# Antibody mutations at a charged surface of mouse Stard4

This site on mouse StAR-related lipid transfer protein 4 (Stard4) poses a problem of mixed chemistry. A binder must accommodate a lysine-rich strand, helical surface bearing small and charged side chains, and loops that expose both arginine and leucine.

Target sequence: ASISTKLQNTLIQYHSIKEDEWRVAKKVKDVTVWRKPSEEFNGYLYKAQGVMDDVVNNVIDHIRPGPWRLDWDRLMTSLDVLEHFEENCCVMRYTTAGQLLNIISPREFVDFSYTVGYEEGLLSCGVSVEWSETRPEFVRGYNHPCGWFCVPLKDSPSQSLLTGYIQTDLRGMIPQSAVDTAMASTLANFYSDLRKGLR

Starting antibody Fv: VH: QVQLQESGPGLVKPSQTLSLTCTVSGYSISSGYYWGWIRQHPGKGLEWIGSIYHSGSTYYNPSLKSLVTISADTSKNQFSLKLSSVTAADTAVYYCAREVDYYLSEGYMDVWGQGTTVTVSS VL: DIQMTQSPSSVSASVGDRVTITCKASQGINSYLAWYQQKPGKAPEPLIYAASYLQSGVPSRFSGSGSGTDFTLTISSLQPEDFATYYCQQSYSTPYTFGQGTKLEIK

Modelled complex:
Amino acid sequence: ASISTKLQNTLIQYHSIKEDEWRVAKKVKDVTVWRKPSEEFNGYLYKAQGVMDDVVNNVIDHIRPGPWRLDWDRLMTSLDVLEHFEENCCVMRYTTAGQLLNIISPREFVDFSYTVGYEEGLLSCGVSVEWSETRPEFVRGYNHPCGWFCVPLKDSPSQSLLTGYIQTDLRGMIPQSAVDTAMASTLANFYSDLRKGLR
Amino acid sequence: QVQLQESGPGLVKPSQTLSLTCTVSGYSISSGYYWGWIRQHPGKGLEWIGSIYHSGSTYYNPSLKSLVTISADTSKNQFSLKLSSVTAADTAVYYCAREVDYYLSEGYMDVWGQGTTVTVSS
Amino acid sequence: DIQMTQSPSSVSASVGDRVTITCKASQGINSYLAWYQQKPGKAPEPLIYAASYLQSGVPSRFSGSGSGTDFTLTISSLQPEDFATYYCQQSYSTPYTFGQGTKLEIK
């Protein structure tokens, strides 16, 4: 309960950061990715934004923990719900594929996930939590407060605006330049993969 | 082995619509990637025209947006280019290409067709 | 739109020479840069993506480097089949844009 309120407030604060604090990191196919230095770790806080050709509930249902995530997200290789609290919050463990010819080896994350109303739409947010069980085939990464805001597009009720805030510490021994480049590409690909997966 | 082949008329009169088709073999266009058109002007470099995903999502060079339409026919494993109101400036070699849609290679054209020369002349 | 400027426009070199071709972006593009080789009368062929990663099947004498605005393509020991025009392309933002080309000629 306390973690969910702090998480929500942190994401709302990120959503209020002024445009001139952001630097563009990639801008392709109607998706813009920005970044700024993270206050949580030695790395970047990324922002991404693009229009989705679907309504808020369906977009967020494909992002939050649930049956659809593995159908479309080519980076995510497994997802297990470890603890249920309420319909809108859980602890989940997920894994990611290796990237860049395995320069970034497979990662696992254990995250608290919380979905809540935001204006006329939804906010689905998360943060990594401590979990003692580790598996040798994965490097345990850490997601600092992150999340997705999805609101209806004012002039087009069948569309929604999806804005994400991501700051992931991949841990391990990875050249920083590879991390920085891969993060912006991963966010742009998230949008393209999600668009391909929405039905 | 993936192969792309352009087809269409080589000569088009000014103000008419240029129409080209790319036939893909060795890979189903409904299985992924973006499918794009690039042209090469005489004595000049390459210009990206646009790309399509098989479900119909399209992305165009803003300089051509009002004049270009790209479409896909998954049943024929083809995608097409229409460029309206052509002028002599549209004379070029036209290539179709497969555009990678994943990670750092996104936007990279990893397979190209042979190209087809289109001349706009009265 | 991001303008890509290559230099030199052409270069003459002998078999066995080391050749370097540069590409400069009008703004920072991180490492979102590709290189293509085009032989006379043929379509461009992929060489390098993400500034430095060789496409499968490309000989190891080709290498790419750079980030930000300044990029290079290097051929460590020129072979007769490397006679071609080389293009860079940015994938940082749409529209994708290409350099004007560098023609590599055999002396």

All structures and binding outcomes here are computed predictions, and none comes from an experiment. The prefixes H: and L: mark the antibody's heavy and light chains, while target residues have no prefix. Numbering is sequential along each chain. Each variant is made from, and compared with, the best design so far, called the template.

In the starting model, H:E99 forms a salt bridge with K29, H:D101 pairs with R74 and K196, and CDR-L3 runs along the target from V24 to K29.

## H:S105A

This CDR-H3 mutation is predicted to be tolerated, but is not retained. Neither serine nor alanine makes a lasting target contact, suggesting that the hydroxyl is dispensable.

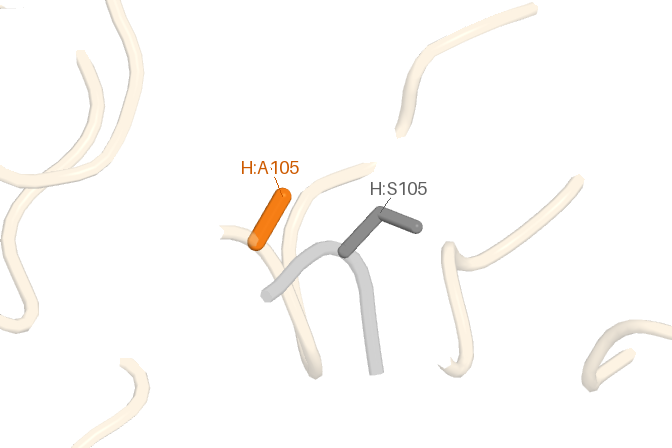
H:S105A is shown with the old side chain gray and the new one orange; target residues, blue in close-ups, are too distant to appear here. These views use one predicted model apiece and draw its polar contacts as dashes; only those that persist from model to model count as bonds in the text.

## L:N30Y and L:Y92W

The pair scores far above the template and replaces it. L:Y30 gives up asparagine's hydrogen bond to the A25 backbone and rests against D180 and T181. L:W92 loses tyrosine's backbone bonds with V24 and K27, but bonds to the A25 backbone and spans K26, T181 and A184.

The larger rings plausibly help by covering small helical side chains beside the strand. The antibody also shifts, and neither mutation can be credited alone.

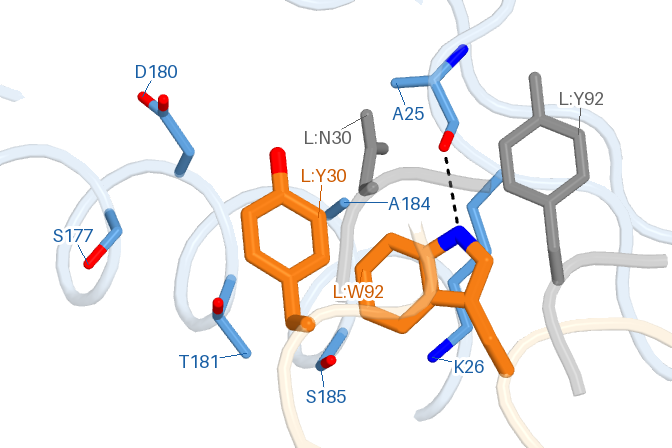
L:Y92W and L:N30Y are shown near A25, K26, D180, T181 and A184.

## H:Y102S, H:L104D, L:Y30N and L:W92Y

This variant scores slightly above the template and is carried forward. Both light-chain positions recover their original residues and contacts. H:S102 replaces a ring that only grazes R74, and its backbone bonds to N189. H:D104 exchanges leucine's packing against L100 and L101 for contact with Q99 and a hydrogen bond to the L100 backbone.

Because the reversions undo a favorable pair, the heavy-chain mutations probably supply the gain, although the binding pose moves again.

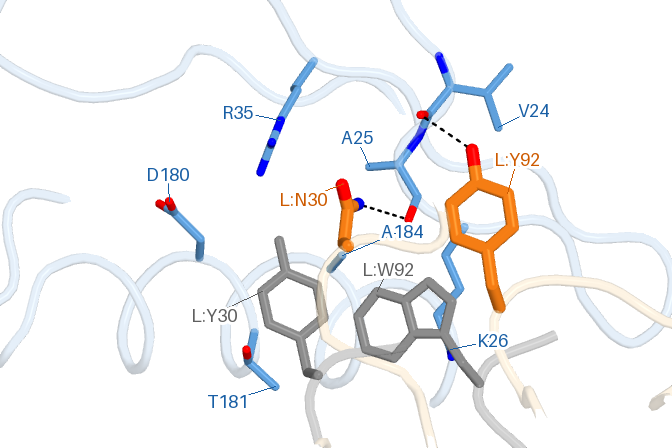
L:W92Y and L:Y30N appear with V24, A25, K26, D180, T181 and A184.

## H:S105T

Threonine scores level with the template, which keeps serine. Both residues only brush N189, so the added methyl group appears to find little to engage.

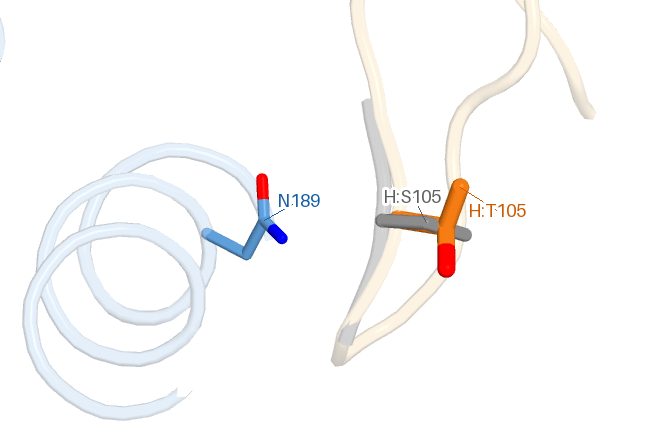
H:S105T is shown beside N189.

## H:G32D, H:S102Y and L:Y96F

Together these mutations are predicted to be strongly damaging and are dropped. H:D32 gains a salt bridge with R74, but H:Y102 loses the backbone bond to N189, as does neighboring H:Y103. L:F96 lacks the hydroxyl that bonds to K29. The lost hydrogen bonds may outweigh the new charge pair, though the individual effects are unresolved.

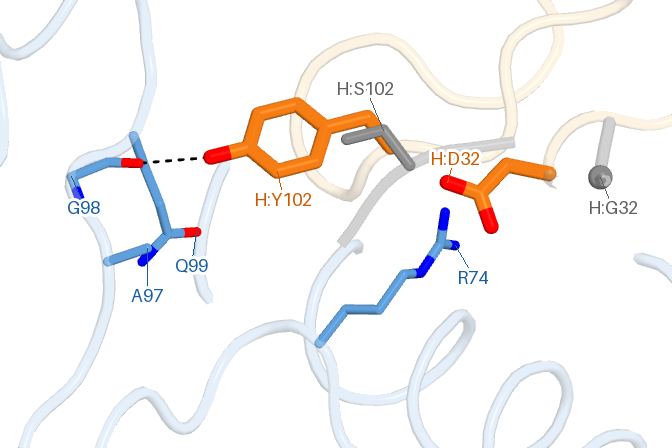
H:S102Y and H:G32D are drawn with R74, A97, G98 and Q99.

## H:S102Y and H:E106F

This variant scores far below the template. H:Y102 lies against R74, and the backbone bonds to N189 again disappear. H:F106 touches K26, V28, K29, A188 and N189, but cannot reproduce glutamate's salt bridge with K26 or its hydrogen bonds to S185 and N189. A nonpolar ring seems a poor substitute among these polar groups, although H:S102Y may share the cost.

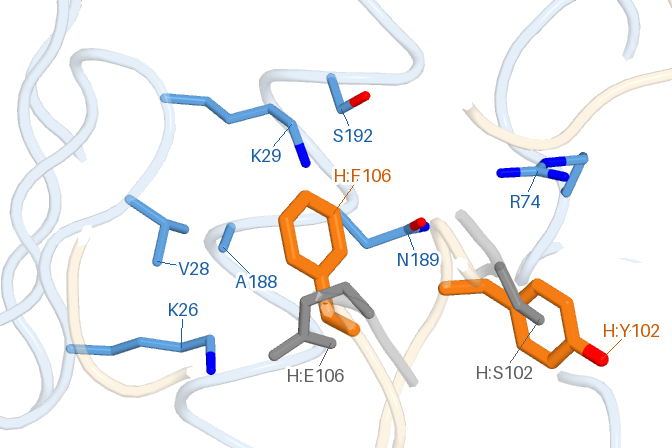
H:E106F and H:S102Y appear with K26, V28, K29, R74 and N189.

## L:A50Y

This single CDR-L2 mutation is predicted to be severely damaging. Alanine scarcely reaches T181, whereas tyrosine presses against both T181 and L100. Elsewhere, H:S102 loses its bond to N189 and H:Y34 its bond to S192, while other bonds form. The ring may crowd the interface and disturb the heavy chain's fit.

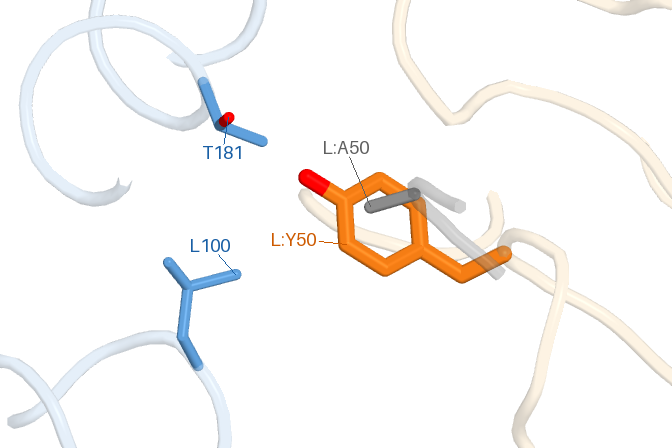
L:A50Y is shown with L100 and T181.

## H:S102Y, H:Y103L and H:D104W

The altered CDR-H3 scores far below the template and is discarded. H:Y102 again trades the N189 bond for contact with R74. H:L103 touches Q99 and N189 but lacks tyrosine's reach to R74, L75 and A97 and its bond to the G98 backbone. H:W104 lies against Q99 and L100 without aspartate's hydrogen bond. Hydrophobic contact apparently fails to replace the loop's specific polar interactions.

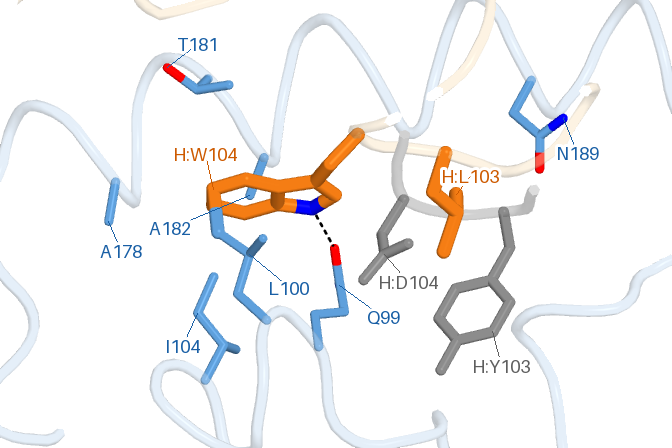
H:Y103L and H:D104W are drawn near Q99, L100, T181 and N189.

## L:N30Y, L:Y53T and L:Y92W

This combination is predicted to be slightly advantageous and becomes the template. L:Y30 again reaches D180 and T181, and L:W92 bridges K26, T181 and A184. The shorter L:T53 gives up tyrosine's packing against L100 and L101.

That loss, or the changed CDR-H3, could explain why the gain is smaller than before. The H:S102 bond to N189 also disappears, so it is evidently not essential.

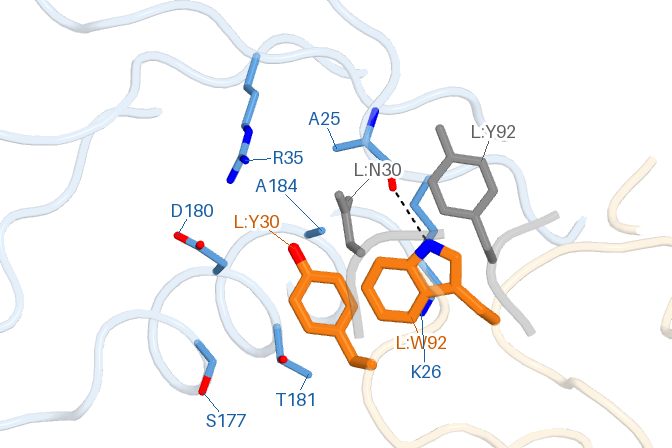
L:Y92W and L:N30Y appear beside A25, K26, D180, T181 and A184.

## L:S93Y

The mutation is predicted to be tolerated, leaving the template unchanged. Serine's hydrogen bond to the K27 backbone gives way to ring packing against K26 and K27. Lysine's methylene chain can support an aromatic ring, and the exchange appears roughly even.

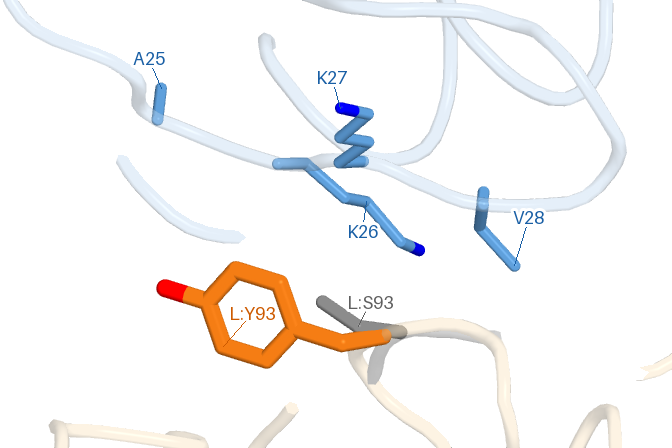
L:S93Y is shown along A25, K26, K27 and V28.

## H:S57N, L:K24R and L:S93Y

This variant scores slightly above the template, and all three mutations are kept. In CDR-H2, H:N57 settles against R195, which serine hardly reaches. Position L:24 makes no persistent contact with either side chain, and L:Y93 again lies on K26 and K27. Since L:S93Y alone is neutral, H:S57N is a plausible contributor, but it is not tested separately.

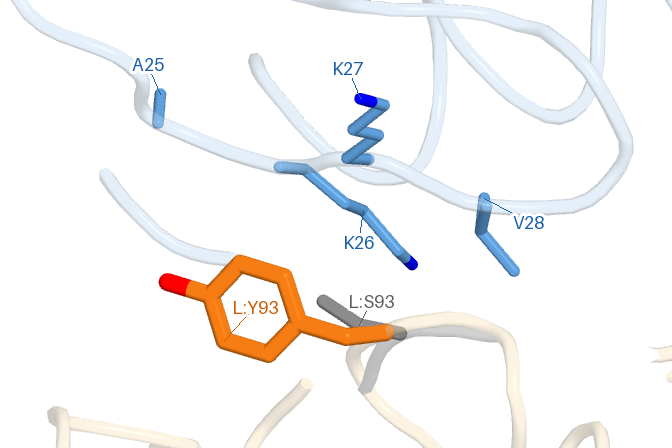
L:S93Y is drawn with target residues A25 through V28.

## H:S102T, H:S105I and L:Y93S

These mutations are predicted to be mildly damaging and are not adopted. H:T102, like serine, only skims R74, and position H:105 remains without a stable contact. L:S93 recovers its bond to K27 at the expense of ring packing. H:Y103 loses contacts with L75, S185 and T186, so the small cost may arise indirectly within CDR-H3.

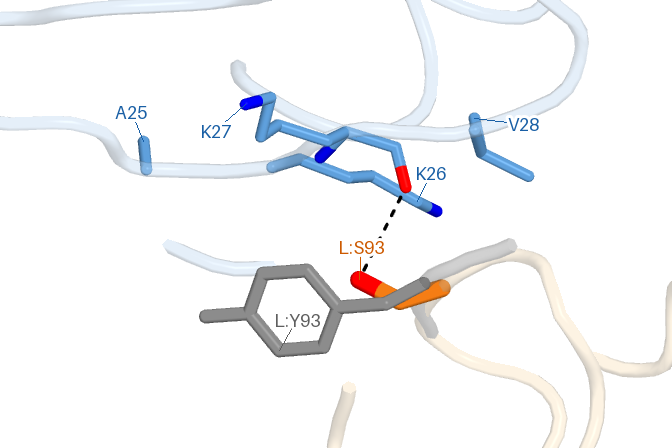
L:Y93S appears beside A25, K26, K27 and V28.

## H:Y53D

Aspartate scores about the same as the template, which retains tyrosine. Both side chains rest against K196, and the new negative charge forms no salt bridge in the model. Added contacts between other heavy-chain residues and K196 may offset packing lost by H:Y103 and L:Y30.

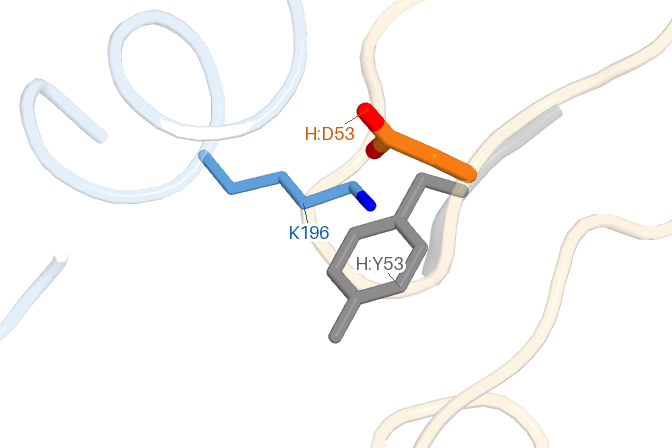
H:Y53D is shown next to K196.

## H:S102E, H:S105I and L:G28D

The set is predicted to be tolerated, and the template stands. H:E102 stays at the fringe of R74, as serine does, while H:105 and L:28 hold no steady contact before or after. Extra negative charge seems to offer little without a well-placed partner.

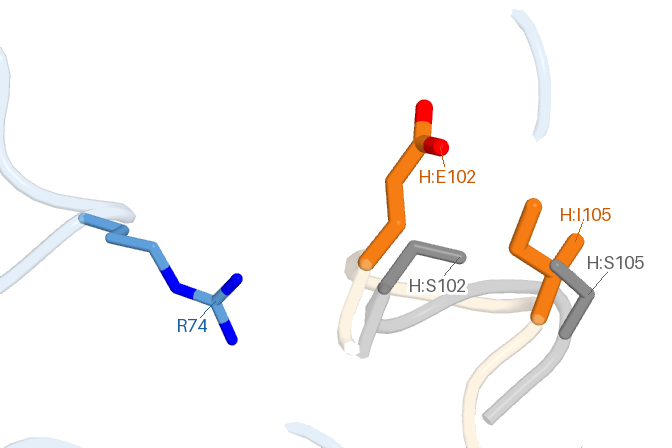
H:S102E and H:S105I are drawn with R74.

## The resulting design

The best design is the template established by H:S57N, L:K24R and L:S93Y. It also carries H:Y102S, H:L104D, L:N30Y, L:Y53T and L:Y92W. It scores far above the starting antibody in predicted binding, and its interface is modelled with confidence.

Final sequence: VH: QVQLQESGPGLVKPSQTLSLTCTVSGYSISSGYYWGWIRQHPGKGLEWIGSIYHSGNTYYNPSLKSLVTISADTSKNQFSLKLSSVTAADTAVYYCAREVDSYDSEGYMDVWGQGTTVTVSS VL: DIQMTQSPSSVSASVGDRVTITCRASQGIYSYLAWYQQKPGKAPEPLIYAASTLQSGVPSRFSGSGSGTDFTLTISSLQPEDFATYYCQQSWYTPYTFGQGTKLEIK

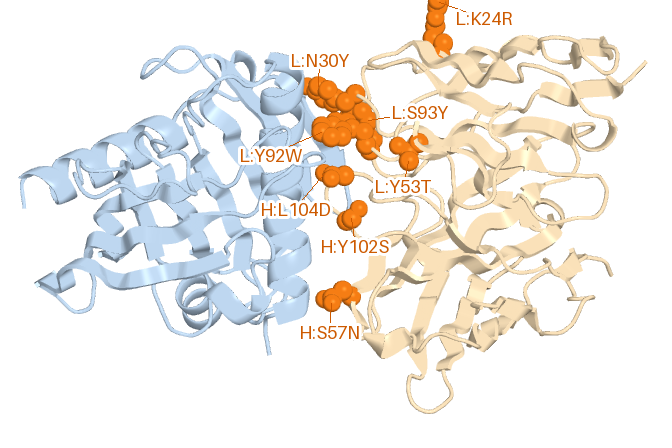
The final complex shows the target in pale blue, the antibody in pale orange, and side chains that differ from the start as orange spheres.

## What the predictions favor

The predictions favor acidic residues with specific partners: H:E99 with K29, H:D101 with R74 and K196, H:E106 with K26 and N189, and H:D104 with the L100 backbone. The first two are never mutated, so their importance is inferred from contacts alone.

Aromatic side chains are favored as a pair at L:30 and L:92, covering the helix around T181. H:Y103 and L:Y96 offer hydrogen-bonding rings that appear worth preserving, while L:T94 pairs with the K27 backbone. Positions H:53, H:105 and L:93 are more permissive.

The models favor keeping alanine over a bulky ring at L:50. They also argue against tyrosine at H:102, which accompanies a large loss whenever it is reintroduced, though always alongside other mutations. Replacing the acids at H:104 or H:106 with aromatics is likewise disfavored in the combinations tried, even where the new rings find surface to touch.